Interviewer: This site mixes positively charged side chains, small polar groups and aromatic rings, so a binder has to cover greasy surfaces while satisfying the polar atoms beside them. The target is an ORF6C domain-containing protein from Cytobacillus praedii, possibly just one domain of it, and the binder is a nanobody.

Target sequence: MVTSTLHPGEQRRIRSCISQRVYELTKNRSNSSEFYKSIHRDLKVKFNVTSYKEIDRRRILVAIKFIESWRP

Starting nanobody: QVQLVESGGGLVQAGGSLRLSCAASGSISDVDIMGWYRQAPGKERELVAAIIRSGSANYADSVKGRFTISRDNAKNTVYLQMNSLKPEDTAVYYCNFKDFDWDSGDVTVSDYWGKGTPVTVSS

The predicted pose of the binder on its target:
């Protein structure tokens, strides 16, 4: 078990950040599911993890900046 | 099993107001998008308004300035304040919750729909 991964509150923060970014790009229109999939995939690649929950909690601000600037 | 329960619909005169509510019965942990759709007889269901967890919201052009969507995250409840109602707003209004599961490599979405609450706006 990796004790330095995101805690539940930090996981919620990441999800909220993704939702805000997808909202900015799509305004909740029908293609938003594709954007959720793409940003989640790119986040996993950026941090070399198999789930966003496994991101090192010390890097949460790096993850947030990545999300906020993310484009498909 | 999650059920969405709408309330607040009914008959109202043009120019009047209604406030719709929709709450989840049962345990639902992480609703990302809450929204209201409507369907008038003989027409396709259309998005009225949607709101994400942070409170950012979007509206159909036909209701912008007259309707306000809001949410209470602690209660898993979404609201639609409908002001300056017009006969064209007559429809069955449905709430929709979208819960995104981001585990296991793939993002999946669970859509929950209410049964609908009729709104009739008389002239």
């Amino acid at each position: 078990m990796v004790t330095s991964t995101l805690h539940p509150g930090e996981q919620r923060r990441i999800r909220s950040c993704i939702s805000q970014r997808v909202y900015e790009l799509t305004k909740n229109r029908s293609n938003s599911s594709e954007f959720y999939k793409s940003i989640h995939r790119d986040l996993k690649v950026k941090f070399n993890v198999t789930s966003y929950k496994e991101i090192d909690r010390r890097r949460i601000l790096v993850a947030i900046k990545f999300i906020e600037s993310w484009r498909p | 099993q999650v059920q969405l329960v709408e309330s607040g619909g009914g008959l109202v005169q043009a120019g009047g107001s209604l406030r719709l509510s929709c709450a989840a019965s049962g345990s639902i942990s992480d609703v990302d998008i809450m929204g209201w759709y409507r369907q008038a007889p003989g027409k396709e269901r259309e998005l009225v308004a949607a709101i994400i967890r942070s409170g950012s919201a979007n509206y159909a052009d036909s209701v912008k300035g007259r309707f306000t969507i809001s949410r209470d995250n602690a209660k898993n409840t979404v609201y639609l304040q409908m002001n300056s109602l017009k006969p064209e707003d007559t429809a069955v209004y449905y709430c929709n919750f979208k819960d995104f599961d981001w585990d296991s490599g793939d993002v999946t979405v669970s859509d929950y729909w209410g049964k609908g609450t009729p709104v009739t706006v008389s002239s």

How do they meet?

Designer: Every structure and binding outcome here is computed rather than measured. Numbering is sequential along each chain, with no antibody scheme. The nanobody's CDR1 loop meets the target's Arg15, Ser19 and Tyr36. CDR2 lies along Ser19, Gln20 and Tyr23 and reaches the loop at Lys27 and Asn28. CDR3 covers a mostly helical surface including Tyr36, His40 and Tyr52.

Interviewer: Substitutions are always in the nanobody, and the starting design is the current lead. What does valine 107 to leucine do to binding?

Designer: Predicted binding is greatly enhanced, and this becomes the current lead. In CDR3, Val107 rests against the target's Lys37 and His40. Leucine keeps both and also reaches Tyr36, so its extra length probably fills out a hydrophobic contact. The gain comes even though the binder's Asp30 loses its salt bridge to Arg15 and its Arg53 approaches that same positive charge.

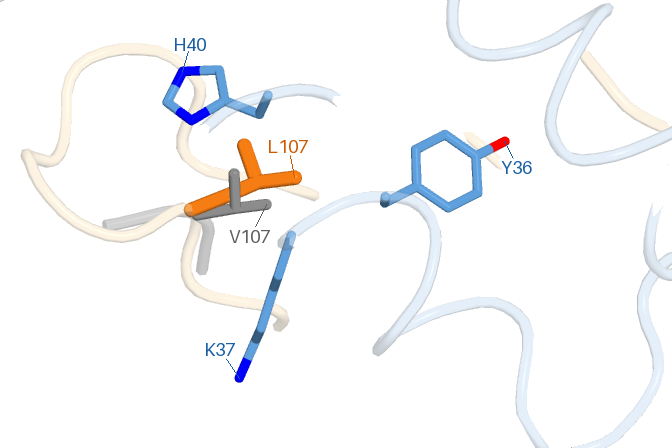
Valine 107 to leucine beside Tyr36, Lys37 and His40, with the old side chain gray, the new one orange and target residues blue. Only one of the repeated predictions is pictured each time, with dashes for its possible hydrogen bonds; only those that persist from model to model count as bonds in the text.

Interviewer: Will the target be bound less tightly after serine 56 to tyrosine?

Designer: Yes, less tightly, in the prediction. Ser56 in CDR2 hydrogen-bonds to the target's Gln20 and lies against Tyr23. Tyrosine touches both but gives up the bond, and the binder's Ser54 loses its bond to Gln20 too. Bulk seems a poor exchange for satisfying that amide.

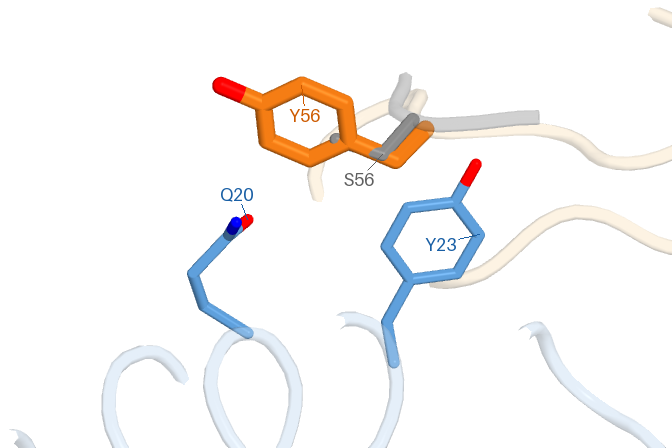
Serine 56 to tyrosine, with the target's Gln20 and Tyr23.

Interviewer: Give a verdict on serine 54 to threonine with phenylalanine 100 to tyrosine: tighter, looser or the same?

Designer: Tighter, as modelled, and both are carried forward. Thr54 keeps the hydrogen bond to the target's Gln20 and adds contact with Ser16, plausibly through its methyl group. Tyr100 in CDR3 stays against Tyr36 and extends to Ser33. The backbones of the binder's Asp106 and Leu107 also gain hydrogen bonds to Lys37. Neither substitution can claim the credit alone.

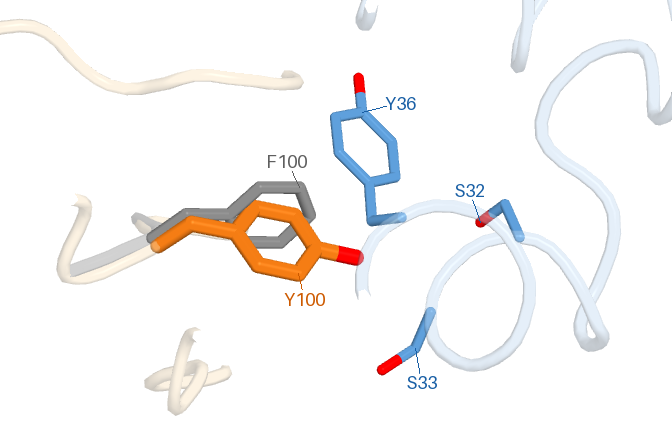
Phenylalanine 100 to tyrosine, with the target's Ser32, Ser33 and Tyr36.

Interviewer: Should I expect aspartate 32 to leucine with tryptophan 102 to methionine to boost binding?

Designer: No, expect a steep decline, with no reliable binding arrangement predicted. In the current lead, Asp32 in CDR1 only grazes the target's Ser19, whereas Trp102 in CDR3 nestles among Arg15, Ile18, Tyr36, His40 and Tyr52. Replacing that broad ring with a flexible chain is the likelier cause, though the pair cannot prove it.

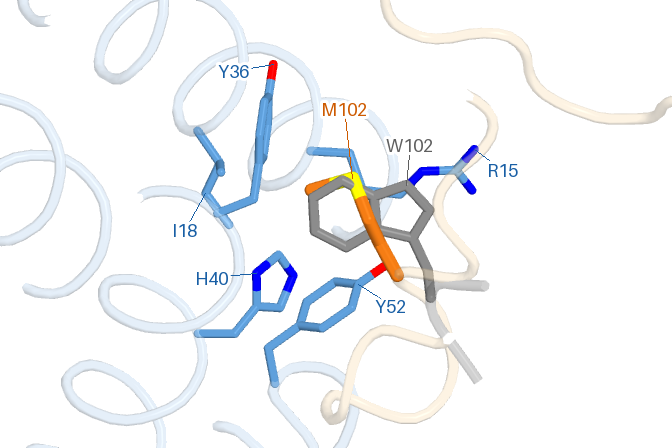
Tryptophan 102 to methionine, with the target's Arg15, Ile18, Tyr36, His40 and Tyr52.

Interviewer: How should threonine 54 to serine with tryptophan 102 to phenylalanine rank against the current lead?

Designer: Far below it in predicted binding. Ser54 still bonds to the target's Gln20 but leaves Ser16. Phe102 holds His40 and Tyr52 while losing Arg15, Ile18 and Tyr36. The nanobody shifts, and its Ile33 slips off Tyr36. A single ring appears too small to span this surface.

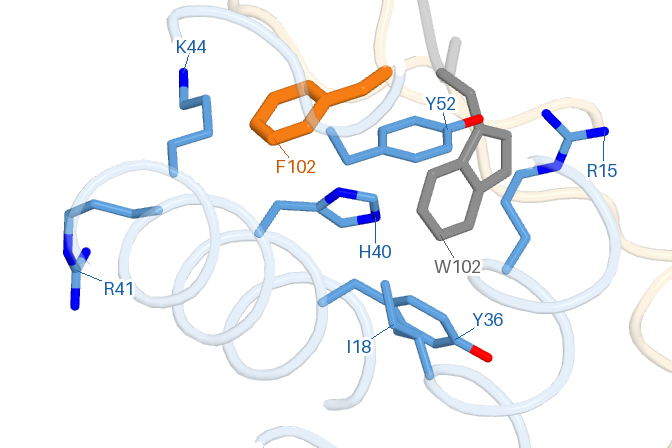
Tryptophan 102 to phenylalanine, with target residues including Arg15, Ile18, Tyr36, His40 and Tyr52.

Interviewer: Does arginine 53 to leucine with threonine 54 to leucine compromise binding?

Designer: Yes, the prediction says it does. Leu53 removes the like charge near the target's Arg15 but finds no stable partner. Leu54 still touches Ser16 and has no hydroxyl to offer Gln20. The backbone bonds from CDR3 to Lys37 also go. Any electrostatic relief is apparently outweighed.

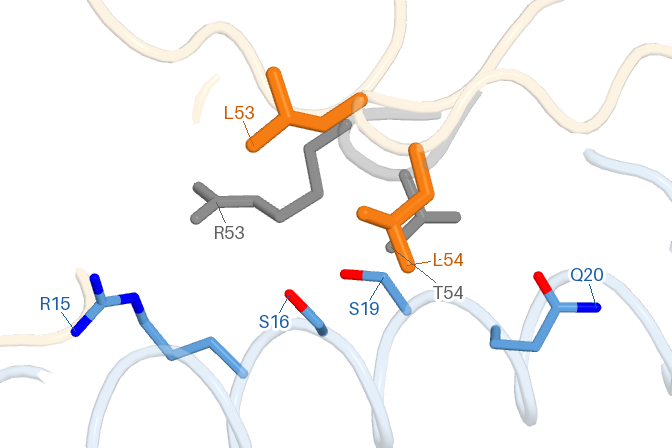
Arginine 53 to leucine and threonine 54 to leucine, with the target's Arg15, Ser16, Ser19 and Gln20.

Interviewer: Summarise the binding consequence of isoleucine 52 to leucine with alanine 57 to serine.

Designer: Sharply reduced binding is predicted. Ile52 in CDR2 lies across the target's Ser19, Gln20 and Tyr23, and leucine, branching differently, misses Ser19. The backbone of Ala57 bonds to Tyr23, which Ser57 hardly reaches. Despite some new contacts elsewhere, Thr54 loses its bond to Gln20 and Trp102 leaves His40, suggesting that the fit of CDR2 affects the whole interface.

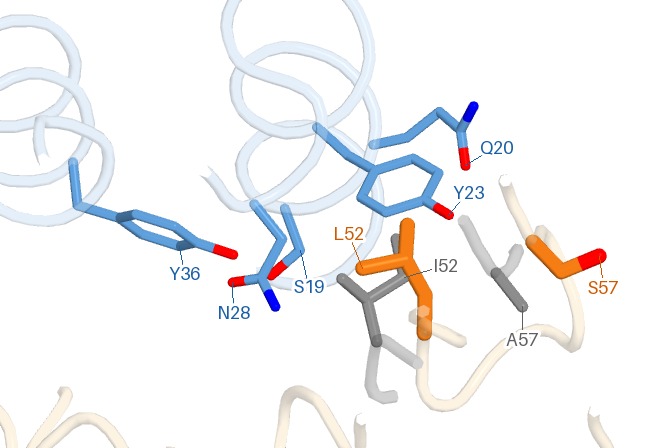
Isoleucine 52 to leucine and alanine 57 to serine, with target residues including Ser19, Gln20 and Tyr23.

Interviewer: Is the target held less tightly after isoleucine 51 to tyrosine with alanine 57 to leucine?

Designer: Yes, much less tightly by prediction, and no convincing complex emerges. Ile51 only brushes the target's Asn28, while Ala57 supplies the backbone bond to Tyr23. The larger side chains might distort CDR2, but there are no trustworthy new contacts to check that against.

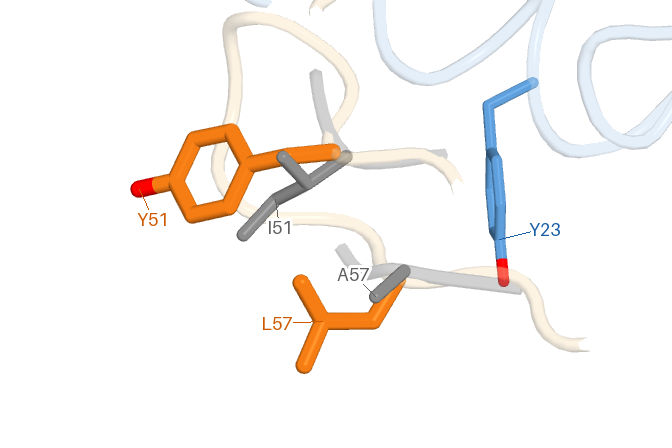
Isoleucine 51 to tyrosine and alanine 57 to leucine, laid onto the earlier design's pose beside the target's Tyr23.

Interviewer: Tighter, looser or the same for serine 56 to leucine with alanine 57 to phenylalanine?

Designer: Far looser, the modelling suggests, again without a dependable placement. Leucine cannot reproduce the hydrogen bond from Ser56 to the target's Gln20, and phenylalanine adds a ring where the binder's backbone meets Tyr23. Either could be responsible.

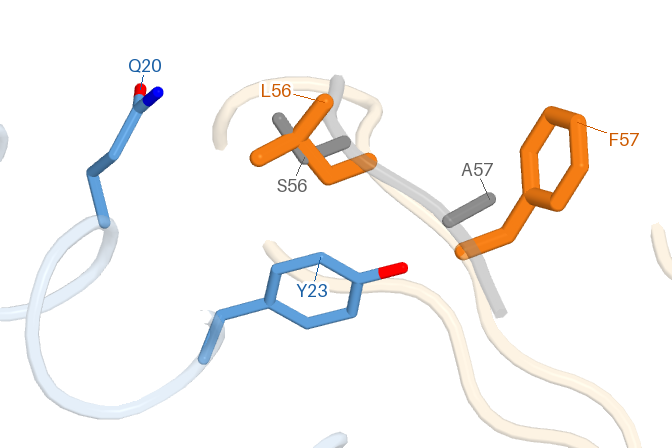
Serine 56 to leucine and alanine 57 to phenylalanine, with the target's Gln20 and Tyr23.

Interviewer: Is a boost likely from isoleucine 33 to phenylalanine with leucine 107 to glutamine?

Designer: No, expect a decline. Position 33 in CDR1 trades the target's Tyr36 for Asn28, and Gln107 keeps no lasting hold on Tyr36, Lys37 or His40. Trp102 also loses Tyr52. Both substitutions withdraw hydrophobic cover from Tyr36, which new contacts at Ser19 do not seem to repay.

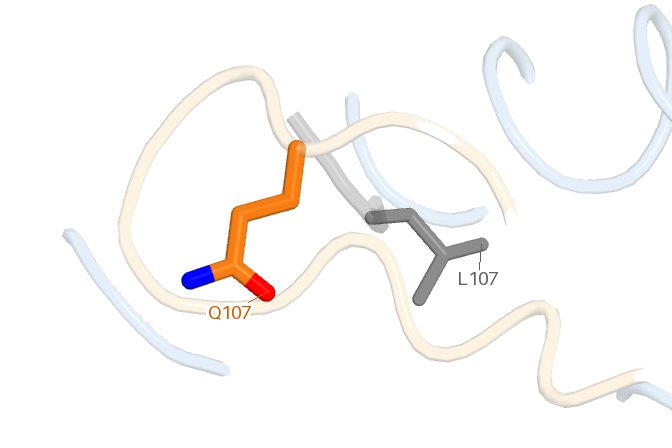
Leucine 107 to glutamine, with the old binder laid onto the new pose and no target residue close enough to draw.

Interviewer: Where does arginine 53 to threonine with threonine 54 to serine rank?

Designer: About level in predicted binding, so the current lead stays. Thr53 sheds the charge near the target's Arg15 and just skims Ser16. Ser54 gives up its contact with Ser16 but preserves the bond to Gln20. The effects may be small, or may cancel.

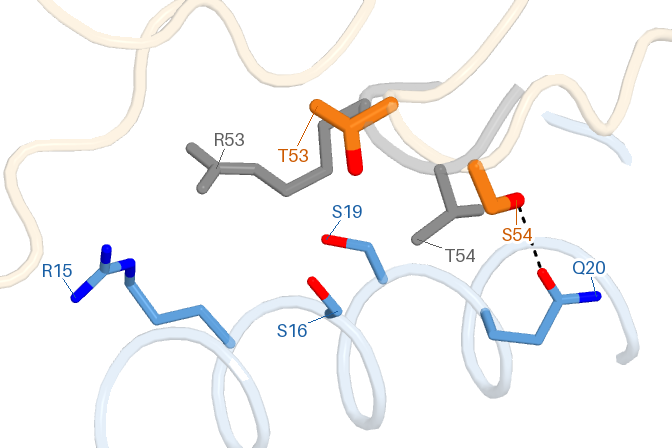
Arginine 53 to threonine and threonine 54 to serine, with the target's Arg15, Ser16, Ser19 and Gln20.

Interviewer: Does arginine 53 to isoleucine with glycine 105 to proline compromise binding?

Designer: No, it is a predicted improvement and becomes the current lead. Ile53 removes the like charge beside the target's Arg15 and lightly touches Ser16 and Ser19. Pro105 keeps glycine's backbone bond to Lys44 and may stiffen CDR3 in a useful shape. Their shares are unresolved, and removing the arginine brought no net gain in the earlier pairs.

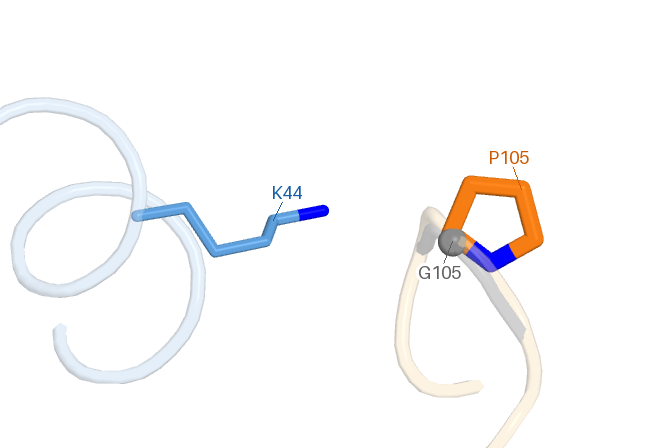
Glycine 105 to proline, with the target's Lys44.

Interviewer: What follows from serine 56 to leucine with serine 104 to asparagine?

Designer: Reduced binding, as computed. Position 104 in CDR3 only grazes the target's His40 either way. Leu56 lies against Gln20 and Tyr23, but the hydrogen bonds to Gln20 from both position 56 and Thr54 disappear. That echoes tyrosine at 56 and points to a need for a small polar residue.

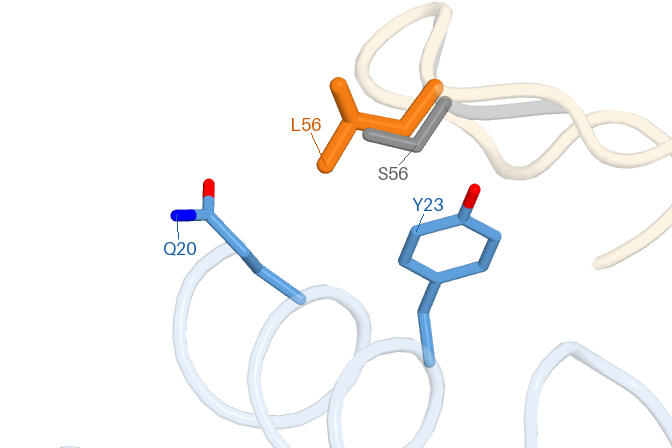
Serine 56 to leucine, with the target's Gln20 and Tyr23.

Interviewer: Will aspartate 32 to glutamate with alanine 50 to leucine loosen the grip?

Designer: No, it is predicted to be about equally tight, and neither is kept. The longer Glu32 reaches the target's Tyr36. Leu50 in CDR2 touches Asn28 as alanine does, but the binder's Asn58 loses its hydrogen bonds to Asn28 and the Lys27 backbone. Added packing may offset the lost polar contacts.

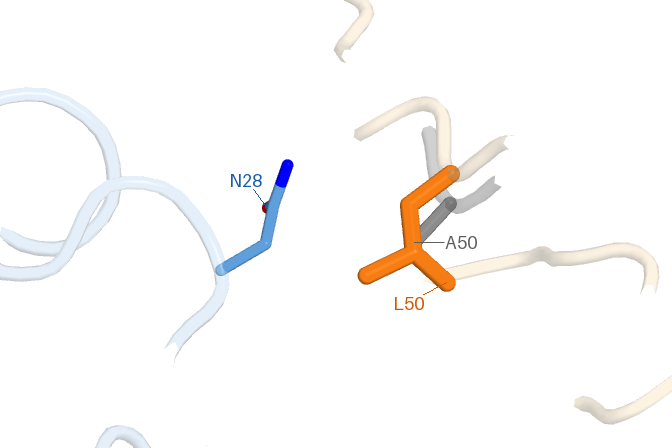
Alanine 50 to leucine, with the target's Asn28.

Interviewer: What is the verdict on isoleucine 33 to alanine with alanine 57 to isoleucine?

Designer: Much looser, in the prediction. Ala33 no longer reaches the target's Tyr36. Ile57 retains the backbone bond to Tyr23, although neighbouring Asn58 loses its bond to Asn28. Uncovering Tyr36 and enlarging position 57 could both contribute.

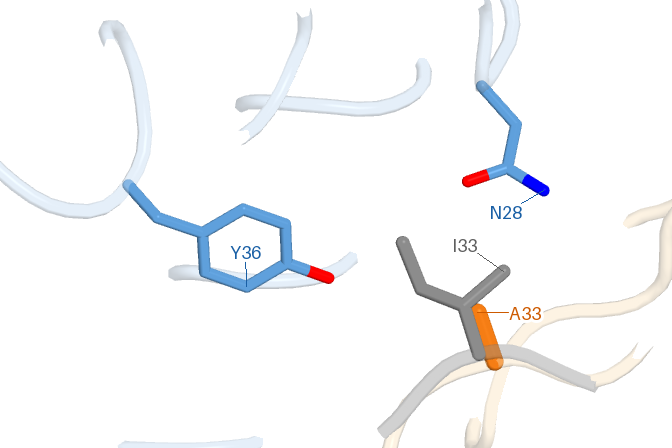
Isoleucine 33 to alanine, with the target's Asn28 and Tyr36.

Interviewer: Should alanine 50 to glycine with alanine 57 to proline boost binding?

Designer: No, expect little change, so the current lead stands. Gly50 almost lets go of the target's Asn28, and Asn58 loses Lys27, while Pro57 preserves the backbone bond to Tyr23. Position 57 can therefore accept something besides alanine, perhaps because proline is compact and suits the loop's shape.

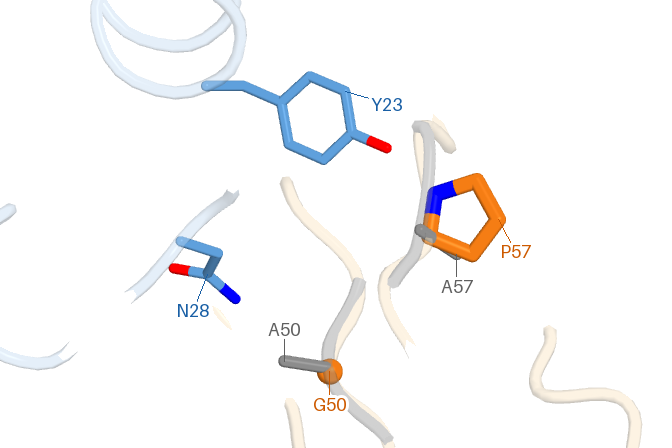
Alanine 50 to glycine and alanine 57 to proline, with the target's Tyr23 and Asn28.

Interviewer: How does tryptophan 102 to threonine rank?

Designer: Far below the current lead in predicted binding. Threonine keeps the target's His40 and Tyr52 but abandons Arg15, Ile18 and Tyr36, and Pro105 loses its bond to Lys44. The binder's Asp30 and Asp32 pick up contacts with Arg15, including a salt bridge, without rescuing it. This lone substitution isolates the tryptophan's importance, which probably comes from its broad, rigid surface.

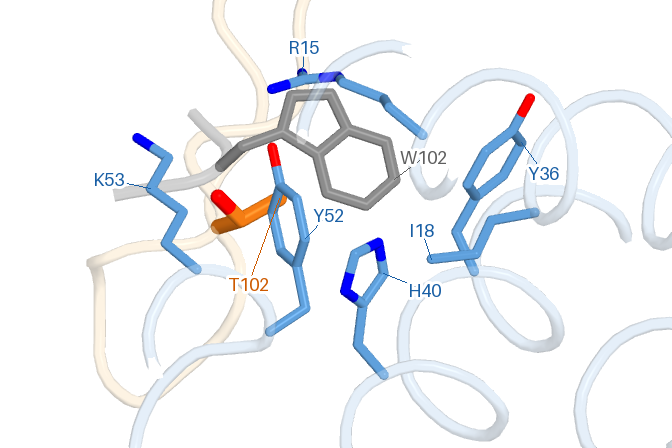
Tryptophan 102 to threonine, with target residues including Arg15, Ile18, Tyr36, His40 and Tyr52.

Interviewer: Does asparagine 58 to threonine with tyrosine 100 to methionine compromise binding?

Designer: Yes, as modelled. Asn58 in CDR2 hydrogen-bonds to the target's Asn28 and Lys27 backbone, whereas the shorter threonine merely brushes Tyr23. Met100 still touches Tyr36, without an aromatic ring, and Ile52 loses Gln20. Since an earlier variant lost the Asn58 bonds and stayed level, they may not be the whole explanation.

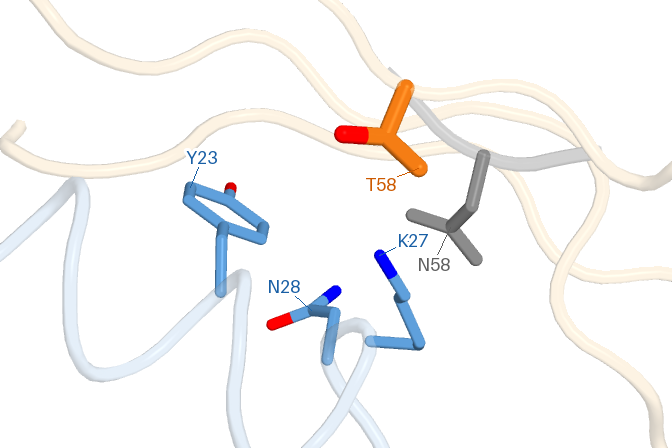
Asparagine 58 to threonine, with the target's Tyr23, Lys27 and Asn28.

Interviewer: Summarise the consequence of tyrosine 100 to phenylalanine with leucine 107 to valine.

Designer: Greatly reduced binding is predicted. Both restore starting residues. Phe100 still meets the target's Tyr36, but Val107 retreats from it, keeping only Lys37 and His40. Given leucine's large gain on its own, position 107 is the likelier cause, though the missing hydroxyl may count too.

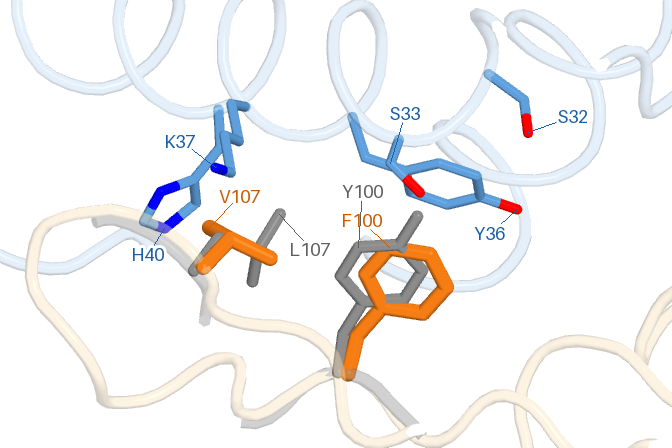
Tyrosine 100 to phenylalanine and leucine 107 to valine, with target residues including Ser33, Tyr36, Lys37 and His40.

Interviewer: Which design comes out best overall?

Designer: The one carrying arginine 53 to isoleucine, serine 54 to threonine, phenylalanine 100 to tyrosine, glycine 105 to proline and valine 107 to leucine. It is predicted to bind far better than the start, with a confidently modelled interface.

Its sequence is: QVQLVESGGGLVQAGGSLRLSCAASGSISDVDIMGWYRQAPGKERELVAAIIITGSANYADSVKGRFTISRDNAKNTVYLQMNSLKPEDTAVYYCNFKDYDWDSPDLTVSDYWGKGTPVTVSS

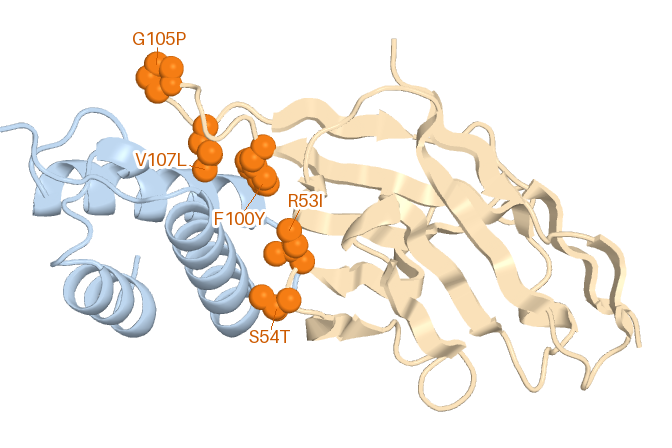
The final complex, with the target pale blue, the binder pale orange and side chains that differ from the start as orange spheres.

Interviewer: What does this target want from a binder?

Designer: The predictions favor hydrophobic cover around the target's Tyr36 and His40. The clearest needs are tryptophan at binder position 102, reaching across to Arg15, Ile18 and Tyr52, and leucine at 107, long enough to touch Tyr36. Ile33 and Tyr100 complete that cover.

Along CDR2, they favor small hydroxyl side chains at 54 and 56 for the target's Gln20, isoleucine at 52, and a compact alanine or proline at 57 whose backbone bonds to Tyr23. The binder's Asn58 meets the Lys27 and Asn28 loop, while its Asp30 and Asp103 pair with Arg15 and Lys53. Ile53 and Pro105 are favored as a pair.

The predictions argue against shrinking position 102, putting a shorter or polar residue at 107, or trading the hydrogen bonds to Gln20 for bulk. Large side chains at 57 also look risky, though they appear only alongside other substitutions.